The target is a signal transduction protein with CBS domains from Pseudonocardia.

Target sequence: MDDVQTDAVTGVVLTAADVMSSPVVTVRADTPIAPAAALLASHGFTAAPVLGRDGNVVGMVTEADLVRGRFSSDAAEATTAVLVDDVMTPPPAALCPDDDLADVAAAMVASDVRSVPIMDGAELVGVVTWRDLLRVVARHERTPEQVRRRRGLRA

Starting binder sequence: SSFIDEYIEYFEDSDQGLMEALFLIIVYLNRNNLSERAIKKIDKQLKKMEEKEKKKKKKKKKIKFDFKEIAENEEVIKKLAEIVIKKLEKEQ

Predicted starting complex, target first:
């Protein structure tokens, strides 16, 4: 890597589809925040897409959101449980499987989020996280084949 | 003193700064293959970052930040990659 940019010469660009995680772990908007936090912790995830009643993505929630929700005095005064809906953020701008990685990274920065859902039309097909981008950088991956080899997926 | 040290200090100052550094690294890695649509989105984001950085003018800075130039500078990008990987890996 110290003197040649040969990977860039191939003309292959990594996309959201190449690095995204599937299948996606999700939570429902009407889930209380304590069970939602337990679900994320059990999977080792820091964030998950939030589904509405019709199964569409209505937001994103992080462990930080869920922790803050447990300490909010306004939410704690209610006789009802604080829900994921109460603490989630709207999804970032629509990202699709063929968006390149720079678009994904830009979306994360613009919305100050570490995870973005990947949508094929209205269908949730994956999630890209900071760690997915970090792995590409740390392993010097430049092509879809290199990413699939790391993940153990067939070419 | 090195311009690189001031860039590193800026990006290490916050989690948002580290996210911005990773974005610039990705832009560098894809620089020869960006679509026109991607270029427009990237330029818009770079301008937002410059405006945000200017609002932090009261913090000491020895150099004027050009985020597009940073994204094209291999030496700076290599240093940013070292920092980002080290910092973000510790979160496991």

All structures and effects here come from comparing computed models, not from measurements.

## Candidate 1

Problem: Binder loop residue Leu34 grazes target Asp100 and Ala102. Is Leu34Val predicted to weaken or strengthen the association?

Solution: Weaken it greatly. No reliable binding arrangement emerges. Such faint contacts do not explain this, though β-branched valine may distort the loop.

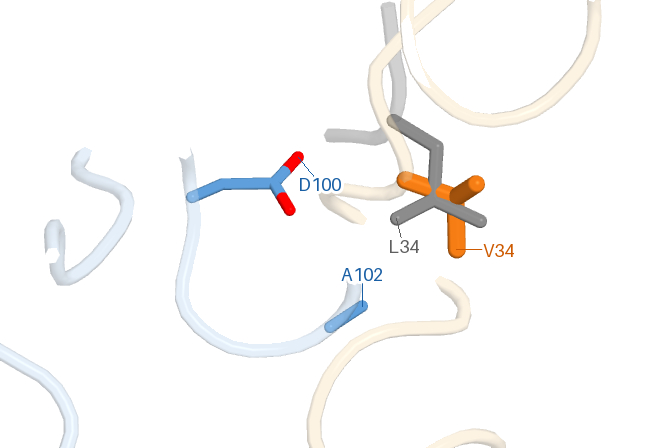
Leu34Val overlaid on the earlier pose, with the old side chain gray, the new one orange and target Asp100 and Ala102 blue. Throughout, dashed lines are the polar contacts of just the one model drawn; some don't hold up in repeat predictions, and the text doesn't count them.

## Candidate 2

Problem: Lys41, in binder helix 3, lightly touches target Asp99 and Asp103. True or false: Lys41Arg weakens predicted binding.

Solution: False, it strengthens it, and this candidate becomes the baseline. Arg41 packs against Asp103 and forms a salt bridge with it, probably helped by the reach of its guanidinium group.

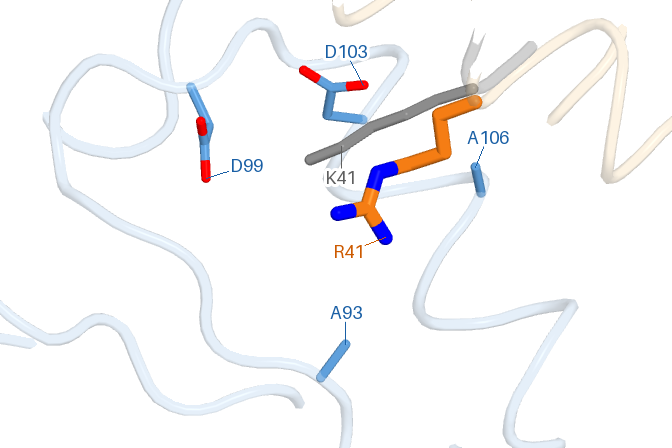
Lys41Arg near target Asp99 and Asp103.

## Candidate 3

Problem: Gln16, in binder helix 2, hydrogen-bonds to the backbone of target Val109. Does Gln16Leu make the modelled binder stick better?

Solution: No, much worse. Leu16 has no lasting target contact, and packing shifts elsewhere, with binder Met19 leaving Val109. Losing the hydrogen bond may unsettle the pose.

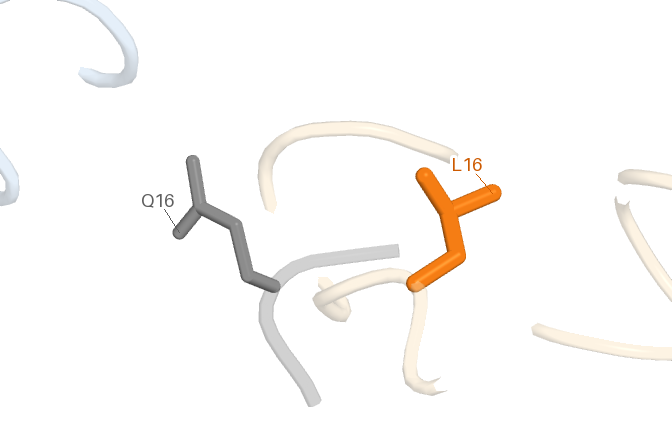
Gln16Leu, with the old binder overlaid on the new pose and no target residue close enough to draw.

## Candidate 4

Problem: Binder Arg41 forms a salt bridge with target Asp103. Does Arg41His weaken or strengthen the computed association?

Solution: It weakens it sharply, leaving no dependable pose. Histidine is shorter and mostly neutral, so it probably cannot replace the salt bridge.

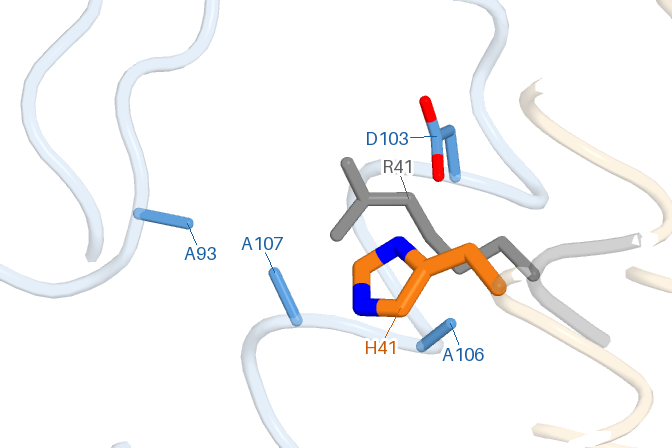
Arg41His near target Asp103 and Ala106.

## Candidate 5

Problem: Ala38, in binder helix 3, just brushes target Asp100 and Asp103. True or false: Ala38Leu lowers predicted affinity.

Solution: True, by a wide margin. The binder cannot be placed with confidence. A bulky, nonpolar leucine probably crowds the aspartates without offering hydrogen bonds.

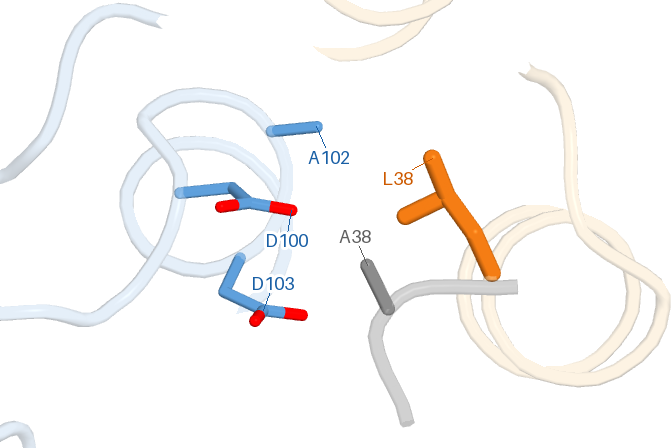
Ala38Leu overlaid on the earlier pose, beside target Asp100 and Asp103.

## Candidate 6

Problem: Arg37, in binder helix 3, forms a salt bridge with target Asp99. Would you expect Arg37Leu to improve binding?

Solution: No, predicted binding is far worse, with no convincing pose. Leucine removes a positive charge that likely suits this acidic patch.

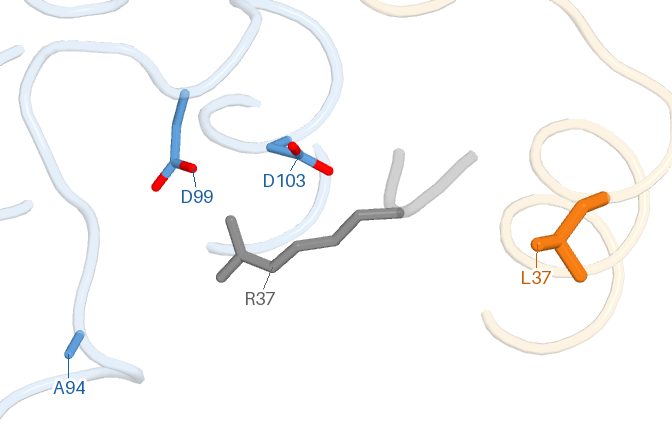
Arg37Leu overlaid on the earlier pose, near target Asp99 and Asp103.

## Candidate 7

Problem: Phe23, in binder helix 2, rests on target Ala105, Ala106 and Val109. Does Phe23Ile weaken or strengthen the modelled association?

Solution: It weakens it severely, and the pose becomes uncertain. Isoleucine is also hydrophobic, but probably cannot cover these small side chains as the broad ring does.

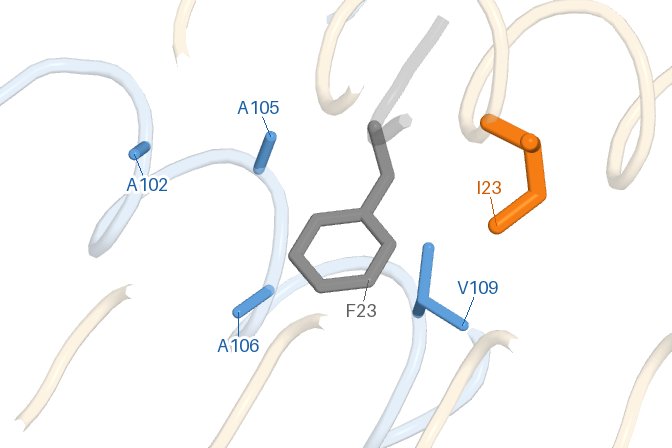
Phe23Ile facing target Ala105, Ala106 and Val109.

## Candidate 8

Problem: Binder loop residue Asn32 has no consistent target contact. True or false: Asn32Tyr makes a weaker binder in the model.

Solution: True, much weaker. Tyr32 finds no stable partner either. Among other shifts, binder Leu22 and Val84 lose their packing against target Leu134. The effect may be indirect, through the loop's shape.

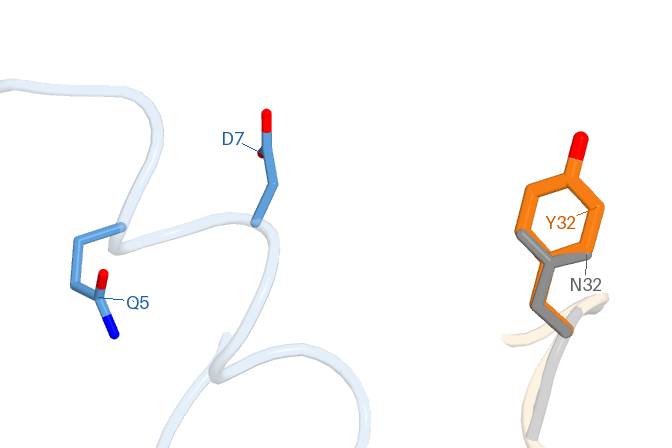
Asn32Tyr with target Gln5 and Asp7.

## Candidate 9

Problem: Binder Ala38 sits at the edge of contact with target Asp100 and Asp103. Does Ala38Ser help predicted binding?

Solution: Yes, it improves it, and this candidate becomes the baseline. Ser38 hydrogen-bonds to both aspartates. Binder Leu29 also gains packing and a backbone hydrogen bond with target Val12, while Met19 loses Val109. Given leucine's result, this site seems to favor a small, polar residue.

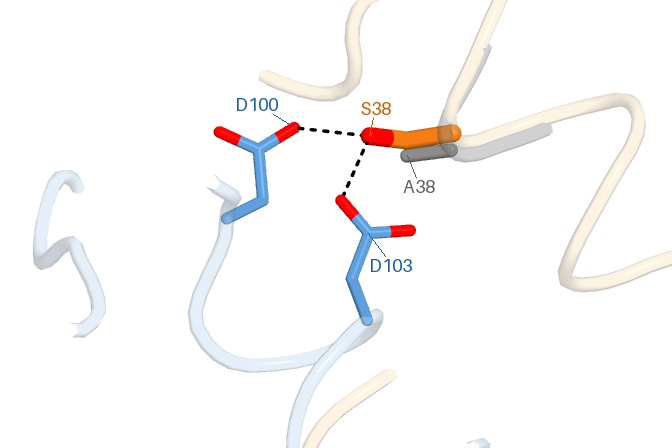
Ala38Ser beside target Asp100 and Asp103.

## Candidate 10

Problem: Gln45, in binder helix 3, lies against target Val109 and Ala110. Does Gln45Val weaken or strengthen the predicted association?

Solution: Neither, so the baseline stays. Val45 packs against Ala106 and Val109, apparently trading one nonpolar contact for a comparable one.

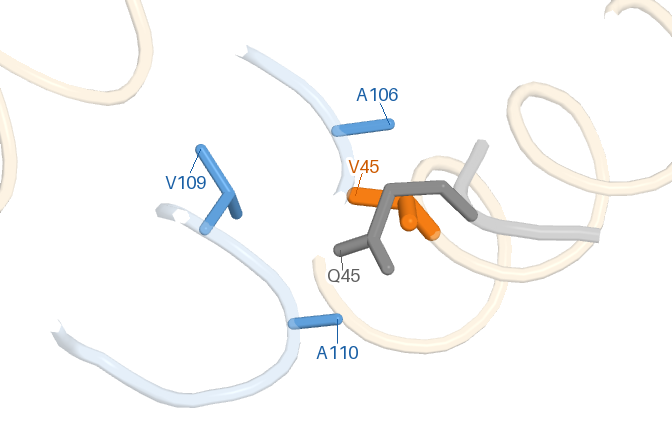
Gln45Val near target Ala106, Val109 and Ala110.

## Candidate 11

Problem: Binder Gln45 still contacts target Val109 and Ala110. True or false: Gln45Lys weakens computed binding.

Solution: True, it becomes far weaker. Lys45 only skims Ala110, binder Leu29 loses target Val12, and binder Arg41 stops packing against target Asp103. This nonpolar patch seems to accept neutral glutamine or valine but not lysine's charge.

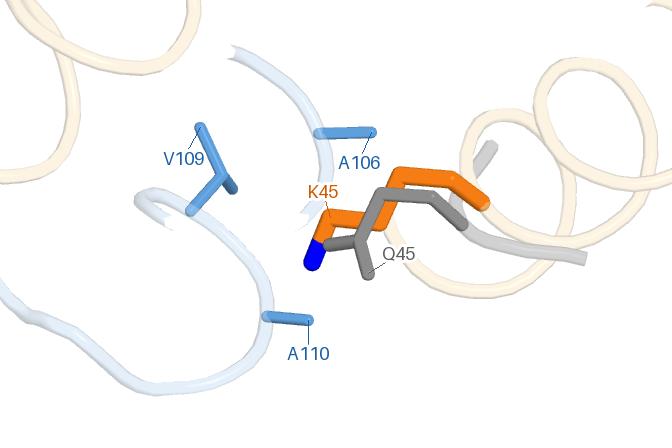
Gln45Lys near target Ala106, Val109 and Ala110.

## Candidate 12

Problem: Asp15, in binder helix 2, forms a salt bridge with target Arg114. Is Asp15Ser expected to make the binder stick better?

Solution: No, predicted binding stays roughly level, and the mutation is not kept. Ser15 hardly reaches Arg114, which suggests the salt bridge adds little, perhaps because water competes for it.

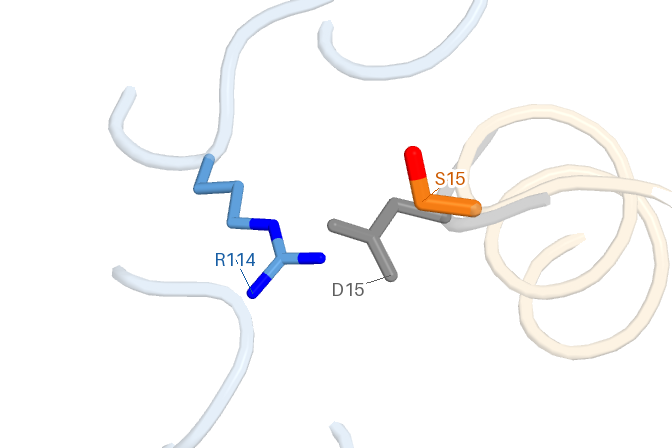
Asp15Ser beside target Arg114.

## Candidate 13

Problem: Leu18, in binder helix 2, makes no persistent target contact. Does Leu18Phe weaken or strengthen the modelled association?

Solution: It weakens it. Phe18 packs against target Trp130, but binder Leu29 loses its hold on target Val12. The larger ring may nudge the helix, costing more than it gains.

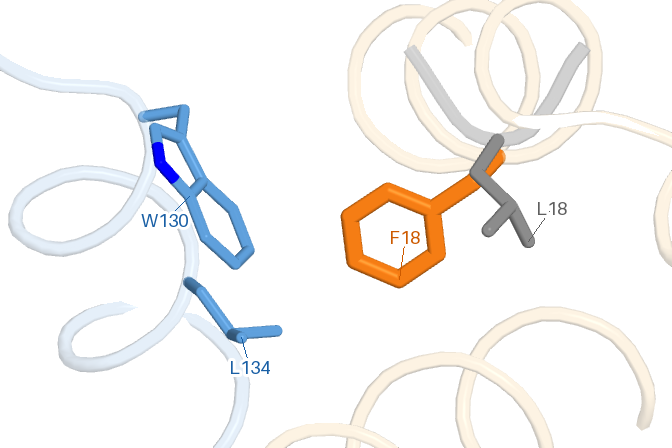
Leu18Phe near target Trp130 and Leu134.

## Candidate 14

Problem: Ile25, in binder helix 2, packs against target Val137. True or false: Ile25Gly reduces predicted affinity.

Solution: True, it falls steeply. Gly25 scarcely meets Val137. Binder Ile26 and Leu29 pick up target Val136, and Leu29 loses Val12. Glycine likely leaves a cavity and loosens the helix.

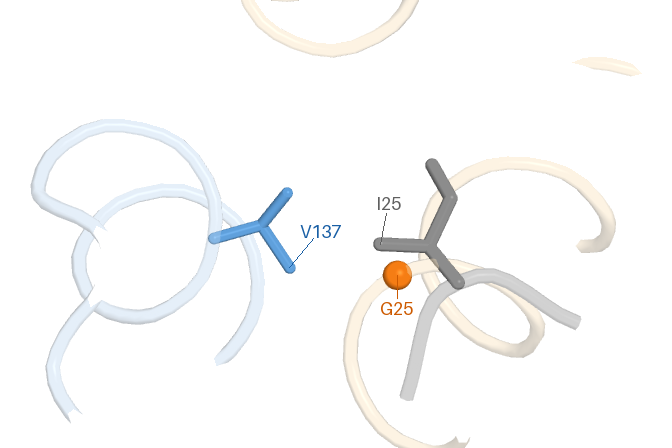
Ile25Gly facing target Val137.

## Candidate 15

Problem: Lys48, in binder helix 3, makes only glancing contact with target Ala110. Does Lys48Val improve computed binding?

Solution: No, it stays about where it was, and the baseline stands. Val48 has no regular target contact, so this position appears peripheral.

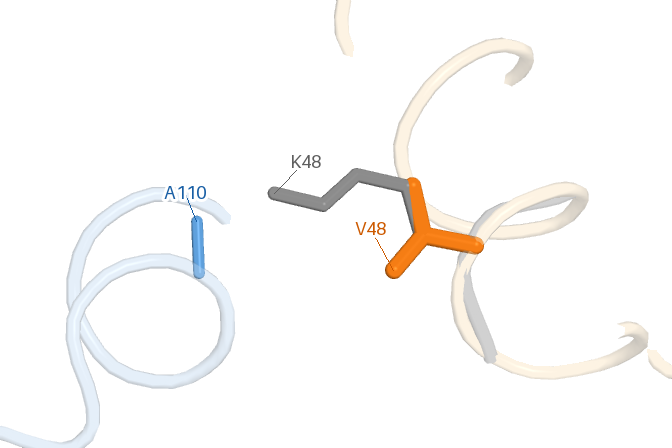
Lys48Val near target Ala110.

## Candidate 16

Problem: Ile42, in binder helix 3, sits against target Ala102. Does Ile42Thr weaken or strengthen the predicted association?

Solution: Neither, and it is not carried forward. Thr42 only brushes Ala102, and binder Leu29 loses target Val12, while binder Ser38 gains packing against target Asp100. These shifts may offset each other.

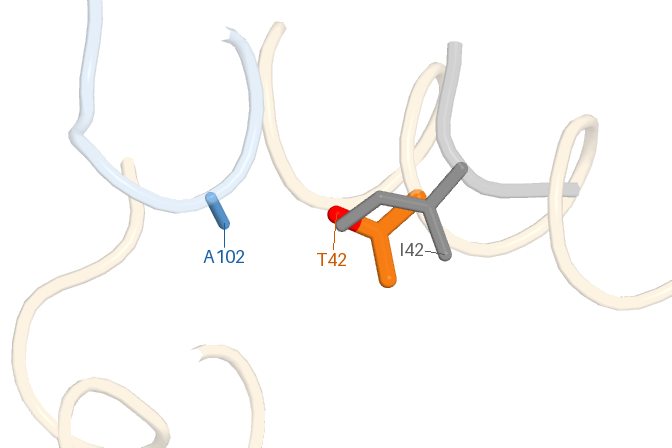
Ile42Thr beside target Ala102.

## What the predictions favor

The best design carries Lys41Arg and Ala38Ser. It has a confidently modelled interface and is predicted to bind far better than the starting binder.

Final binder sequence: SSFIDEYIEYFEDSDQGLMEALFLIIVYLNRNNLSERSIKRIDKQLKKMEEKEKKKKKKKKKIKFDFKEIAENEEVIKKLAEIVIKKLEKEQ

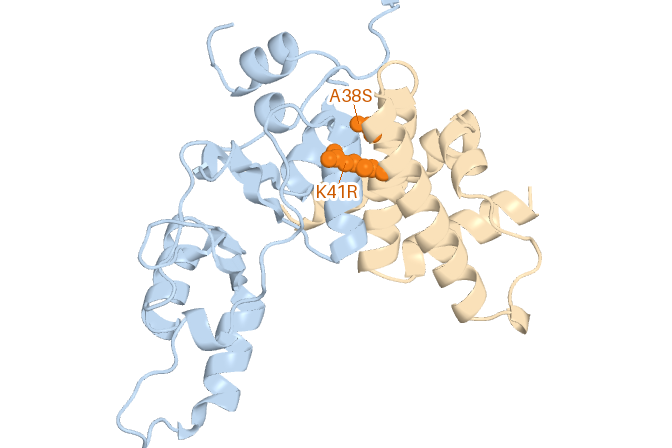
The final complex, with the target pale blue, the binder pale orange and the changed side chains as orange spheres.

The predictions favor a hydrophobic face on binder helix 2: aromatic Phe23 over target Ala105, Ala106 and Val109, and a substantial nonpolar side chain at position 25 against target Val137. Binder Met19, Leu22, Ile26, Val84, Ile85 and Leu88 extend this packing, though none was mutated.

Against the target's acidic Asp99, Asp100 and Asp103, they favor arginine at binder positions 37 and 41 and a small hydrogen-bond donor, serine, at 38. Position 45 accepts neutral glutamine or valine, while positions 15, 42 and 48 tolerate the substitutions tried.

The models argue against shrinking binder Phe23 or Ile25, putting leucine at 37 or 38, histidine at 41 or lysine at 45, and adding bulk at 18. They also favor keeping Gln16, Asn32 and Leu34, since even residues with little contact in the final complex may help hold the pose.